Interviewer: The target is a dodecin domain-containing protein from a Nitrososphaerota archaeon: MFKFHMIGTIGFESEILSSVTENIDKFIEEMTKQHGSTFKLIDIKFSSAAKPVEGTRQNSDVNYSALVIYEV

The starting binder is an antibody Fv: VH: EVKLEESGGGLVQPGGSLKLSCAASGFTSTNSIDSWVRQTPDKRLELVAATKRENDDTYYPDSVKGRFTISRDRAKNTLYLQMSSLKSEDTAMYYCTRQVLIYLKPEDYWGQGTLVTVSA VL: DIVMTQSQKFMSTSVGDRVTVTCKASQNVDGYLAWYQQKPGQSPKGLIYSAHTRYSGVPDRFIGSGSGTDFTLTISNVQSGDLAEYFCQQSSGNQVTFGAGTKLELK

Predicted starting complex, target first:
């Protein structure tokens, strides 16, 4: 059915997984503070991908990405 | 500069038809709710059509269902309202509106309005 | 349909005053309450969404409050530019309905 509520998306990306999860937490906290009960988390789409290894890097690089889907 | 500009209003006889246009400029391509809201001479506001840019869902209240059709031309960034079987009760200023998220916040835009007068 | 009632059609005020415009919904609107301002000869303009959150550029003297069915728009330190008509609007379901408006006039 037709809904008069806005669907939004925001992306977070980091080589450090905890940075992605911390940014998601901060986003949810701020949106709840700003919009109250009209903010609703719809979904989180998560992905990880290996990056080409650069010569002297001590670890293989993994890039973590999240797409947060929300309603206001 | 973000702008909505309506056109196509005028005088029409009962039973007639009219097509309103709303040219949008300065908007980025994003999810939005695009609507036509009318204001009758007594200043009452009524949403008469809405559509979502992302999936083309449409809404009409019972007062206009079957008589009004909202549509868009994405290439021209133009929203339309096709009105048919017009009645004197449809006399109003018709506003084009857009609700969109900018910087994670809803923003609300209105055009200047176009006057529709339905009179025998 | 959800009926939005603004019981005061007119309110008189003076520059510098505090005025409160009320809006009552016929059923719970779950915080999906907006306020619009319409100055003479102009289109409506959004002031408040989600009952209490100001749109960008709206001065902080405009304060939305309330929940459930009972909502208010408070204008502190009224200025001459605030003399307009104010409409509440709900969007809690699959429909939108507006209040009939409250016109704020200078004494």
């Amino acid at each position: 059915m037709f809904k008069f509520h806005m669907i939004g998306t925001i992306g977070f990306e980091s080589e450090i997984l905890s940075s992605v999860t911390e940014n998601i937490d901060k986003f949810i906290e701020e949106m709840t503070k700003q919009h109250g009960s009209t903010f609703k988390l719809i979904d989180i789409k998560f992905s990880s991908a290996a990056k080409p290894v650069e010569g002297t890097r001590q670890n293989s690089d993994v890039n973590y990405s999240a797409l947060v889907i929300y309603e206001v | 500069e973000v702008k909505l500009e309506e056109s196509g209003g005028g005088l029409v006889q009962p039973g007639g038809s009219l097509k309103l246009s709303c040219a949008a400029s300065g908007f980025t391509s994003t999810n939005s709710i695009d609507s036509w809201v009318r204001q009758t001479p007594d200043k009452r506001l009524e949403l008469v059509a809405a559509t979502k840019r992302e999936n083309d869902d449409t809404y009409y209240p019972d007062s206009v269902k079957g008589r009004f059709t909202i549509s868009r031309d994405r290439a021209k960034n133009t929203l339309y309202l096709q009105m048919s079987s017009l009645k004197s009760e449809d006399t109003a200023m018709y506003y084009c509106t857009r609700q969109v998220l900018i910087y994670l916040k809803p923003e609300d835009y209105w055009g200047q309005g176009t006057l529709v007068t339905v009179s025998a | 349909d959800i009926v939005m009632t603004q019981s005061q059609k007119f309110m008189s005020t003076s520059v510098g005053d505090r005025v409160t415009v009320t809006c009552k919904a016929s059923q719970n609107v779950d915080g999906y309450l907006a306020w619009y301002q319409q100055k003479p000869g102009q289109s409506p303009k959004g002031l408040i969404y989600s009952a209490h959150t100001r749109y960008s550029g709206v001065p902080d003297r405009f304060i939305g409050s309330g929940s459930g069915t009972d909502f208010t728009l408070t204008i502190s330190n009224v200025q001459s530019g605030d003399l307009a008509e104010y409409f509440c609007q709900q969007s809690s379901g699959n429909q939108v309905t507006f209040g009939a408006g409250t016109k704020l006039e200078l004494k």

What does the site look like?

Designer: It spans the N-terminal residues M1 to G8, a helix bearing F27, E30, M31, Q34 and H35, the following stretch to K40, and the C-terminal Y70 to V72. Binder residues take H: or L: for the heavy or light chain, numbered sequentially along each, and unprefixed residues are the target's. All structures and shifts in binding here are computed, not measured.

Interviewer: Can you tell me whether the first trial, H:N31V with L:G93D, improves affinity?

Designer: No, predicted affinity is steady. In CDR-H1, H:N31 hydrogen-bonds to the I7 backbone; valine cannot, and rests against M6 instead. Position L:93 in CDR-L3 only grazes the N-terminus either way. The starting design remains the current lead.

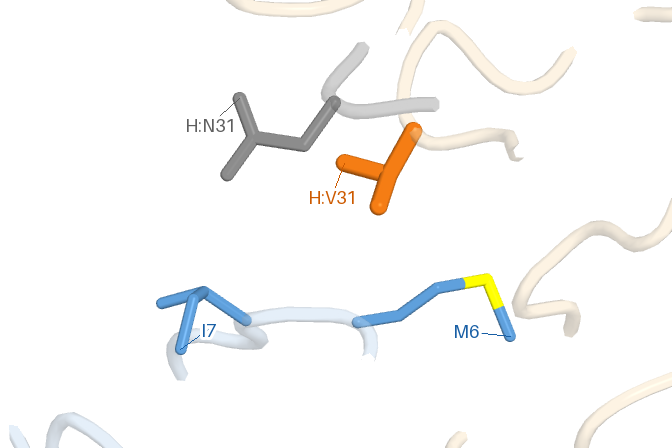
H:N31V near M6 and I7, with the old side chain gray, the new one orange and target residues blue. Throughout, dashed lines are the polar contacts of just the one model drawn; a bond that most other predictions lack is treated as absent in the text.

Interviewer: Does H:N31V with H:Q99M bind more tightly than the current lead?

Designer: No, modelled binding is essentially unchanged. The valine now just brushes M6 and I7, while methionine in CDR-H3 lies against M6 as glutamine does. Both trials give up the H:N31 hydrogen bond with no net cost, suggesting it is dispensable. Neither change is kept.

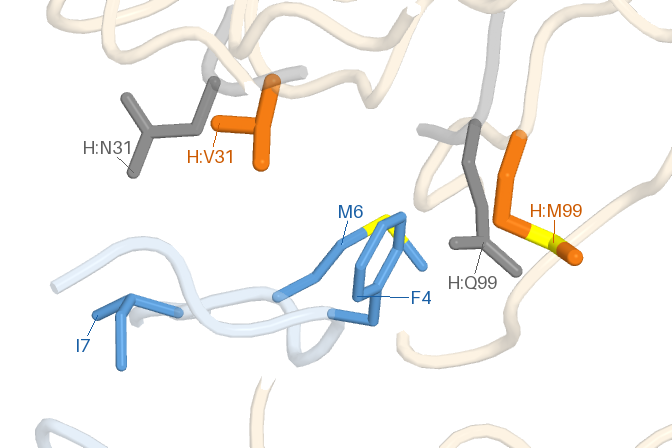
H:N31V and H:Q99M with F4, M6 and I7.

Interviewer: Would H:Y103P with H:P106K strengthen the grip?

Designer: Yes, it strengthens predicted binding. In CDR-H3, H:Y103 has no lasting contact, whereas proline meets I10. H:P106 sits against H35; the longer lysine reaches M6 and V72 and hydrogen-bonds to the V72 backbone. H:L104 leaves I10 and gains a backbone hydrogen bond to H35. Moving the proline may reshape the loop, though neither change can take sole credit. Both enter the current lead.

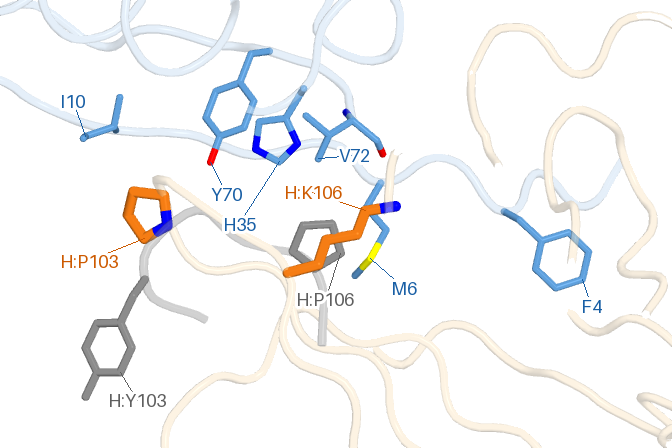
H:Y103P and H:P106K with F4, M6, I10, H35, Y70 and V72.

Interviewer: If we make L:V96A, do we lose affinity?

Designer: No, affinity is predicted to hold. This CDR-L3 residue touches F4 as valine or alanine, so the extra methyl groups seem to add little. Valine stays.

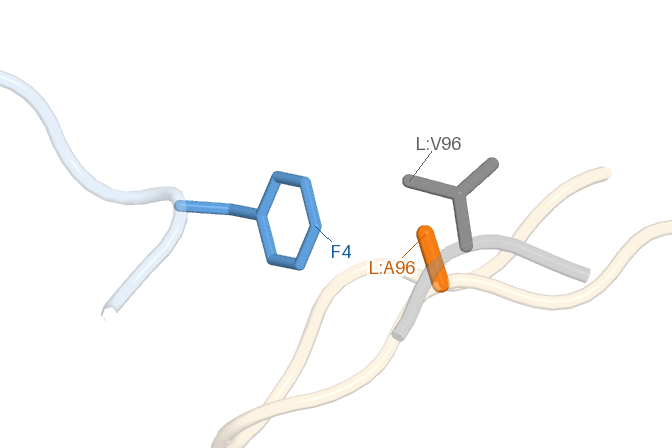
L:V96A beside F4.

Interviewer: Does H:K105Y improve affinity?

Designer: No, computed affinity is steady. This CDR-H3 lysine skims Q34 and H35, and tyrosine skims only H35. L:T53 gains contact with Q34, but neither side chain at H:105 engages much, which may explain the tie. Lysine stays.

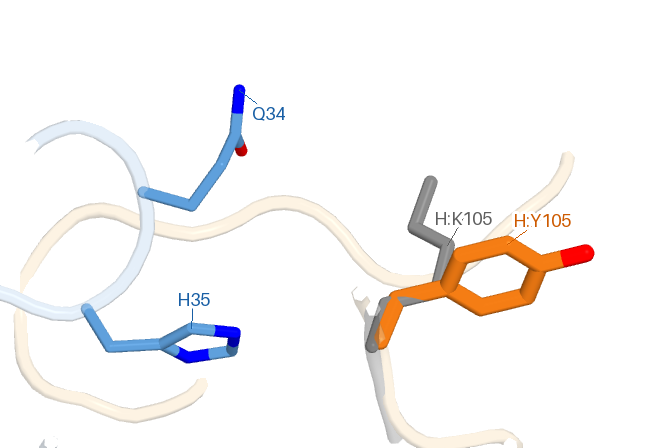
H:K105Y near Q34 and H35.

Interviewer: Is binding tighter with H:I33L and L:S50T?

Designer: No, predicted binding is weaker. H:I33 in CDR-H1 touches F4 and M6; leucine, branching farther out, trades F4 for F2. In CDR-L2, threonine keeps the serine's contact with T38 but loses its hydrogen bond. The bond from H:K106 to V72 also goes. Either conservative change could be responsible, and both are dropped.

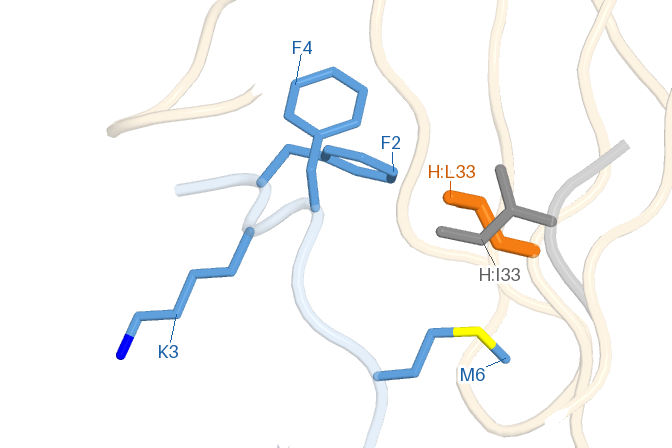
H:I33L with F2, K3, F4 and M6.

Interviewer: Would H:L104P strengthen the binder's hold?

Designer: Yes, the modelled hold is stronger. Leucine lies against F27, E30 and M31 on the helix. Proline sits against E30 and Q34, retaining the backbone hydrogen bond to H35. H:K106 gains contact with H35 but loses its bond to V72, and H:P103 leaves I10. I infer that consecutive prolines stiffen CDR-H3 in a suitable shape, outweighing the lost hydrophobic contact. This becomes the current lead.

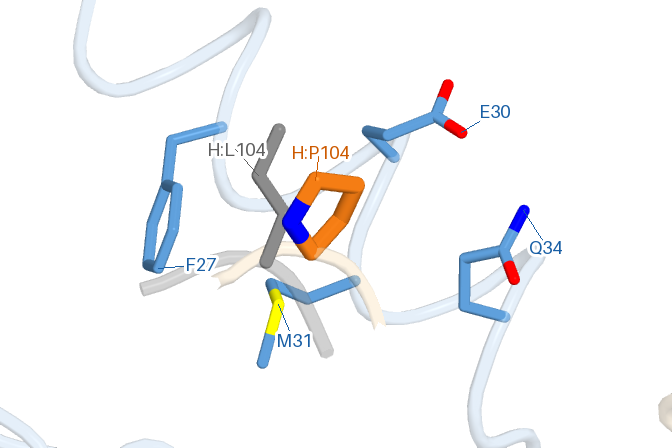
H:L104P with F27, E30, M31 and Q34.

Interviewer: Do we lose affinity with H:P104A and L:D30E?

Designer: Yes, predicted affinity falls. Alanine keeps the backbone bond to H35 but loses E30 and Q34. In CDR-L1, aspartate grazes S37 and T38, while glutamate finds no stable partner. L:Y32 and L:S91 also lose hydrogen bonds. That fits a role for the proline ring, although L:D30E may share the blame. Neither is kept.

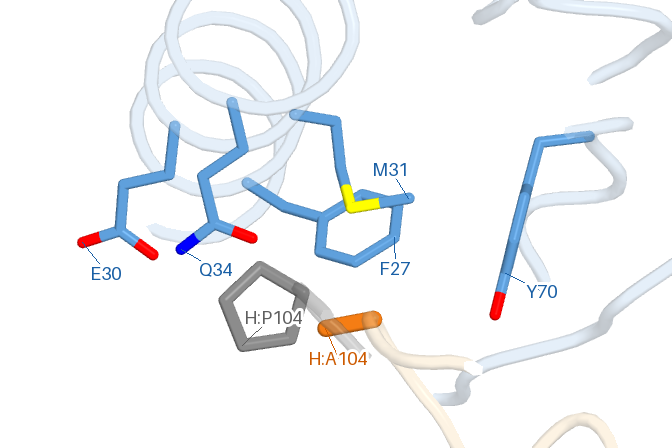
H:P104A with F27, E30, M31, Q34 and Y70.

Interviewer: Can you tell me whether H:K52F with L:S50Y improves affinity?

Designer: No, predicted affinity drops sharply, and the complex cannot be placed reliably. H:K52 in CDR-H2 lies along F2 and hydrogen-bonds to the K3 and H5 backbone, which a phenylalanine side chain cannot do. L:S50 touches H35 and bonds to T38, where tyrosine may be too bulky. These explanations rest on the old contacts alone, and both changes are discarded.

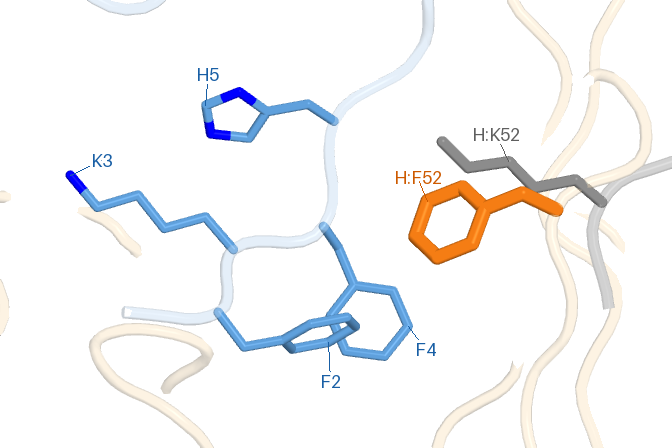
H:K52F with F2, K3, F4 and H5.

Interviewer: Does the L:N94Y variant bind more tightly than the current lead?

Designer: No, computed binding is essentially unchanged. This CDR-L3 asparagine touches M1, and tyrosine spreads across M1, F2 and K3. The broader contact brings no evident benefit, so asparagine stays.

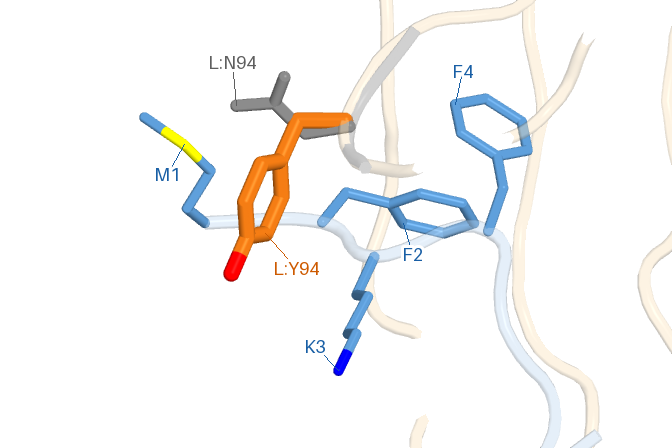
L:N94Y with M1, F2, K3 and F4.

Interviewer: Would H:P103F with L:D30N strengthen the grip?

Designer: No, it weakens the predicted grip. Phenylalanine adds I10 to the proline's contact with F27, but H:P104 loses E30 and Q34, and H:K106 loses H35 while regaining its V72 bond. Asparagine grazes S37 and T38 as aspartate does. The ring may displace the loop, though the lost charge could matter too. The current lead stands.

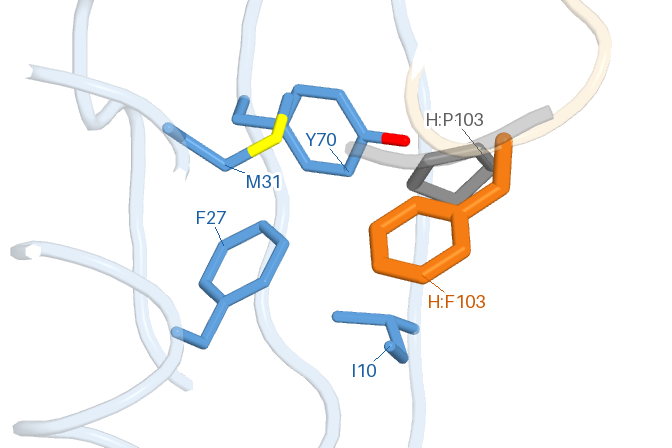
H:P103F with I10, F27, M31 and Y70.

Interviewer: If we make H:D108S and L:V96L, do we lose affinity?

Designer: No, we are predicted to gain it. Position H:108, late in CDR-H3, has no persistent target contact with either residue. Leucine at L:96 touches F4 as valine does, and its longer hydrophobic side chain may fit the ring more snugly. Removing the aspartate could also help indirectly; the contacts don't settle it. Both join the current lead.

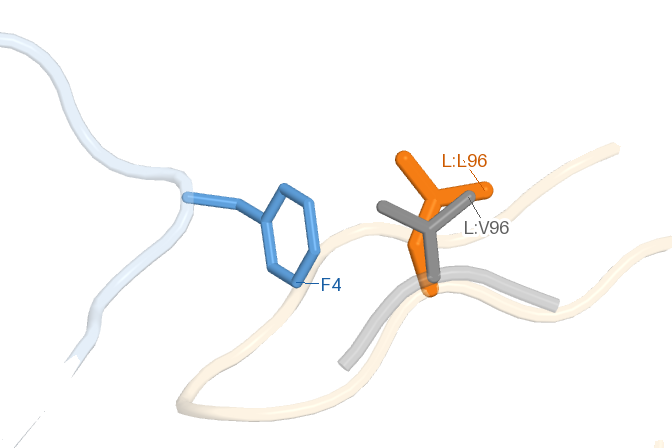
L:V96L beside F4.

Interviewer: Does H:Q99K with L:L96A improve affinity?

Designer: No, modelled affinity drops steeply. Lysine, like glutamine here, only brushes M6, and alanine still touches F4. CDR-H3 rearranges, however: H:L101 loses Y70 and V72, and H:P104 loses E30, despite new contacts from H:I102 and H:P103. A charge near hydrophobic M6, less bulk against F4, or both could be responsible. Neither is kept.

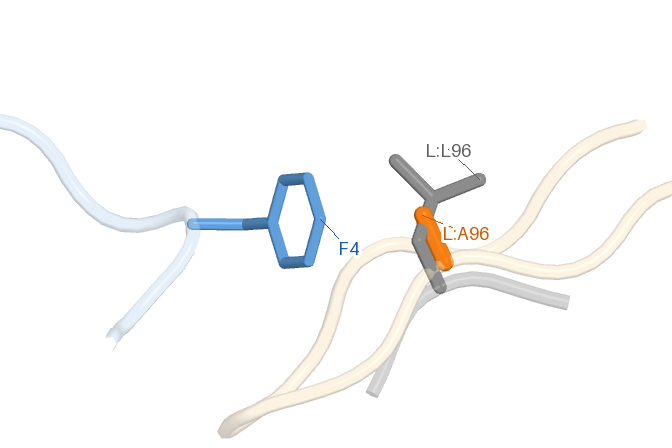
L:L96A beside F4.

Interviewer: On the current lead, does H:K105Y give tighter binding?

Designer: No, this time predicted binding is weaker. Lysine now rests against Q34, and so does tyrosine. The losses are in the light chain: L:Y32 gives up V72 and its hydrogen bond to the T38 backbone, and L:G93 its bond to H5. The earlier tolerance apparently depends on the surrounding residues. Lysine stays.

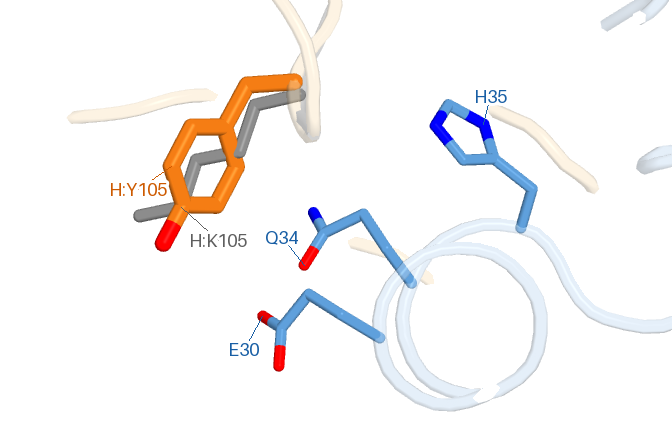
H:K105Y with E30, Q34 and H35.

Interviewer: Would H:R53N strengthen the hold on the target?

Designer: No, computed binding stays roughly where it is. Neither residue at this CDR-H2 position keeps contact with the target, so the charge seems to matter little. Arginine stays.

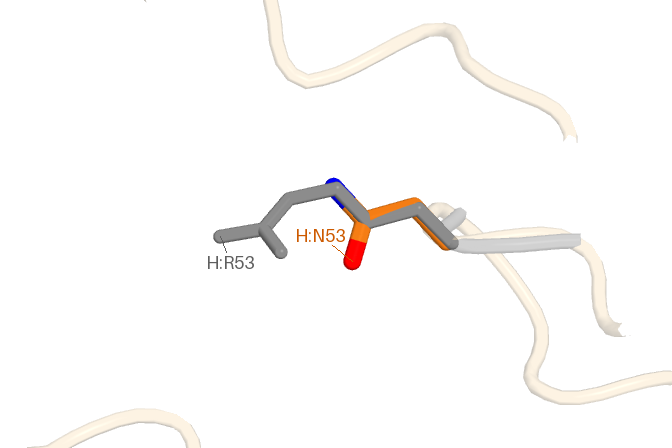
H:R53N, with no target residue close enough to draw.

Interviewer: Do we lose affinity by combining H:K105Y and L:L96A?

Designer: Yes, predicted affinity falls a long way. Tyrosine loses the lysine's contact with Q34, while alanine still meets F4. Again H:L101 leaves Y70 and V72, and H:P104 leaves E30. The loss is larger than with H:K105Y alone, which implicates L:L96A. Alanine matches valine in the earlier design, but here leucine's bulk seems to help seat the whole interface. Both changes are dropped.

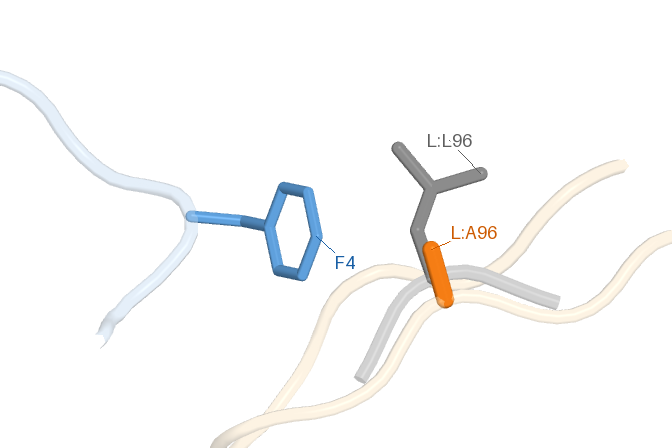
L:L96A against F4.

Interviewer: Can you tell me whether H:P103F with H:K106L improves affinity?

Designer: No, modelled affinity drops. Proline now only skims F27 and Y70, whereas phenylalanine engages I10, F27 and M31. Leucine keeps the lysine's contact with H35 but not V72. L:Y32 also loses V72, and L:G93 loses its hydrogen bonds to F4 and H5. Extra contact at H:103 again accompanies losses elsewhere, though H:P103F is never isolated. The current lead stands.

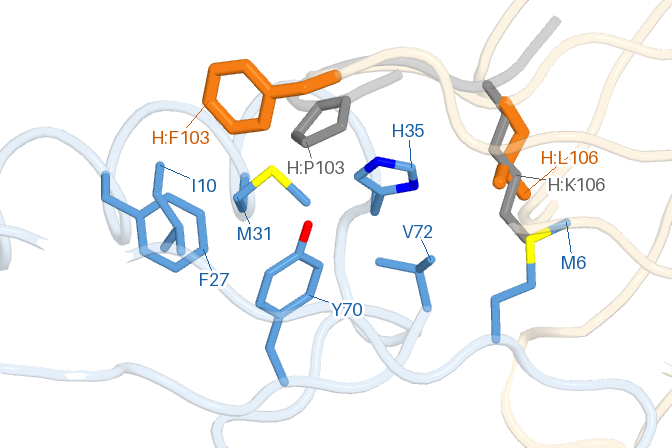
H:P103F and H:K106L with M6, I10, F27, M31, H35, Y70 and V72.

Interviewer: Does the H:Y59L variant bind more tightly?

Designer: No, predicted binding is far weaker, with no trustworthy arrangement of the complex. H:Y59 in CDR-H2 lies against both F2 and F4. Leucine is hydrophobic but lacks the broad, flat ring, which I infer those phenylalanines need. Tyrosine stays.

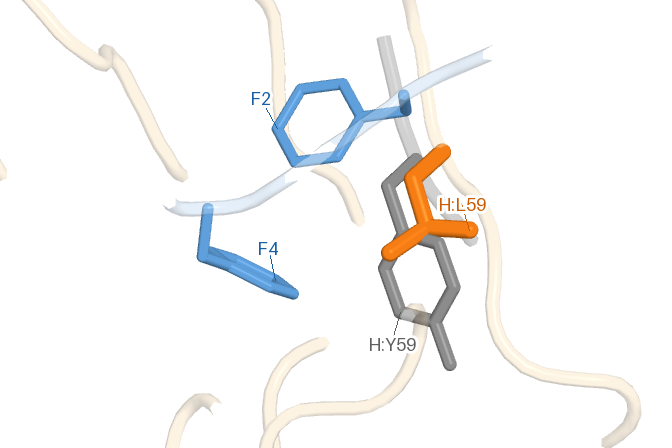
H:Y59L with F2 and F4.

Interviewer: Which design comes out best overall?

Designer: The one carrying H:Y103P, H:L104P, H:P106K, H:D108S and L:V96L. It is predicted to bind far better than the start, with moderate confidence in its interface.

Its sequence is: VH: EVKLEESGGGLVQPGGSLKLSCAASGFTSTNSIDSWVRQTPDKRLELVAATKRENDDTYYPDSVKGRFTISRDRAKNTLYLQMSSLKSEDTAMYYCTRQVLIPPKKESYWGQGTLVTVSA VL: DIVMTQSQKFMSTSVGDRVTVTCKASQNVDGYLAWYQQKPGQSPKGLIYSAHTRYSGVPDRFIGSGSGTDFTLTISNVQSGDLAEYFCQQSSGNQLTFGAGTKLELK

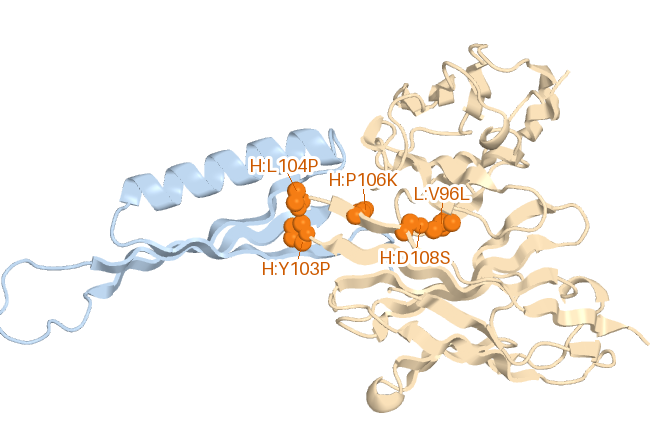
The whole final complex, with the target pale blue, the binder pale orange and side chains that differ from the start as orange spheres.

Interviewer: What does this target want from a binder?

Designer: The predictions favor a close hydrophobic fit around F2, F4 and M6: an aromatic ring at H:59 and leucine at L:96, alongside H:I33, H:L47 and H:A50. Next to these, H:K52 and the L:G93 backbone supply hydrogen bonds to the K3 to H5 stretch.

Along the helix and C-terminus, they favor a proline-constrained CDR-H3. H:P104 has the clearest support and sits against E30 and Q34 beside H:P103. H:L101 covers M6, Y70 and V72, and the long lysines at H:105 and H:106 reach Q34, H35 and V72. Near T38, the favored design keeps L:Y32 and a small hydrogen-bonding serine at L:50.

They argue against leucine at H:59 and, in this design, alanine at L:96 or tyrosine at H:105. Aromatics at H:52, H:103 and L:50 also look risky, though those appear only in paired changes. The substitutions tried at H:31, H:53 and L:94 offer little. Above all, the predictions favor keeping both ends of the site seated over adding contact at any single position.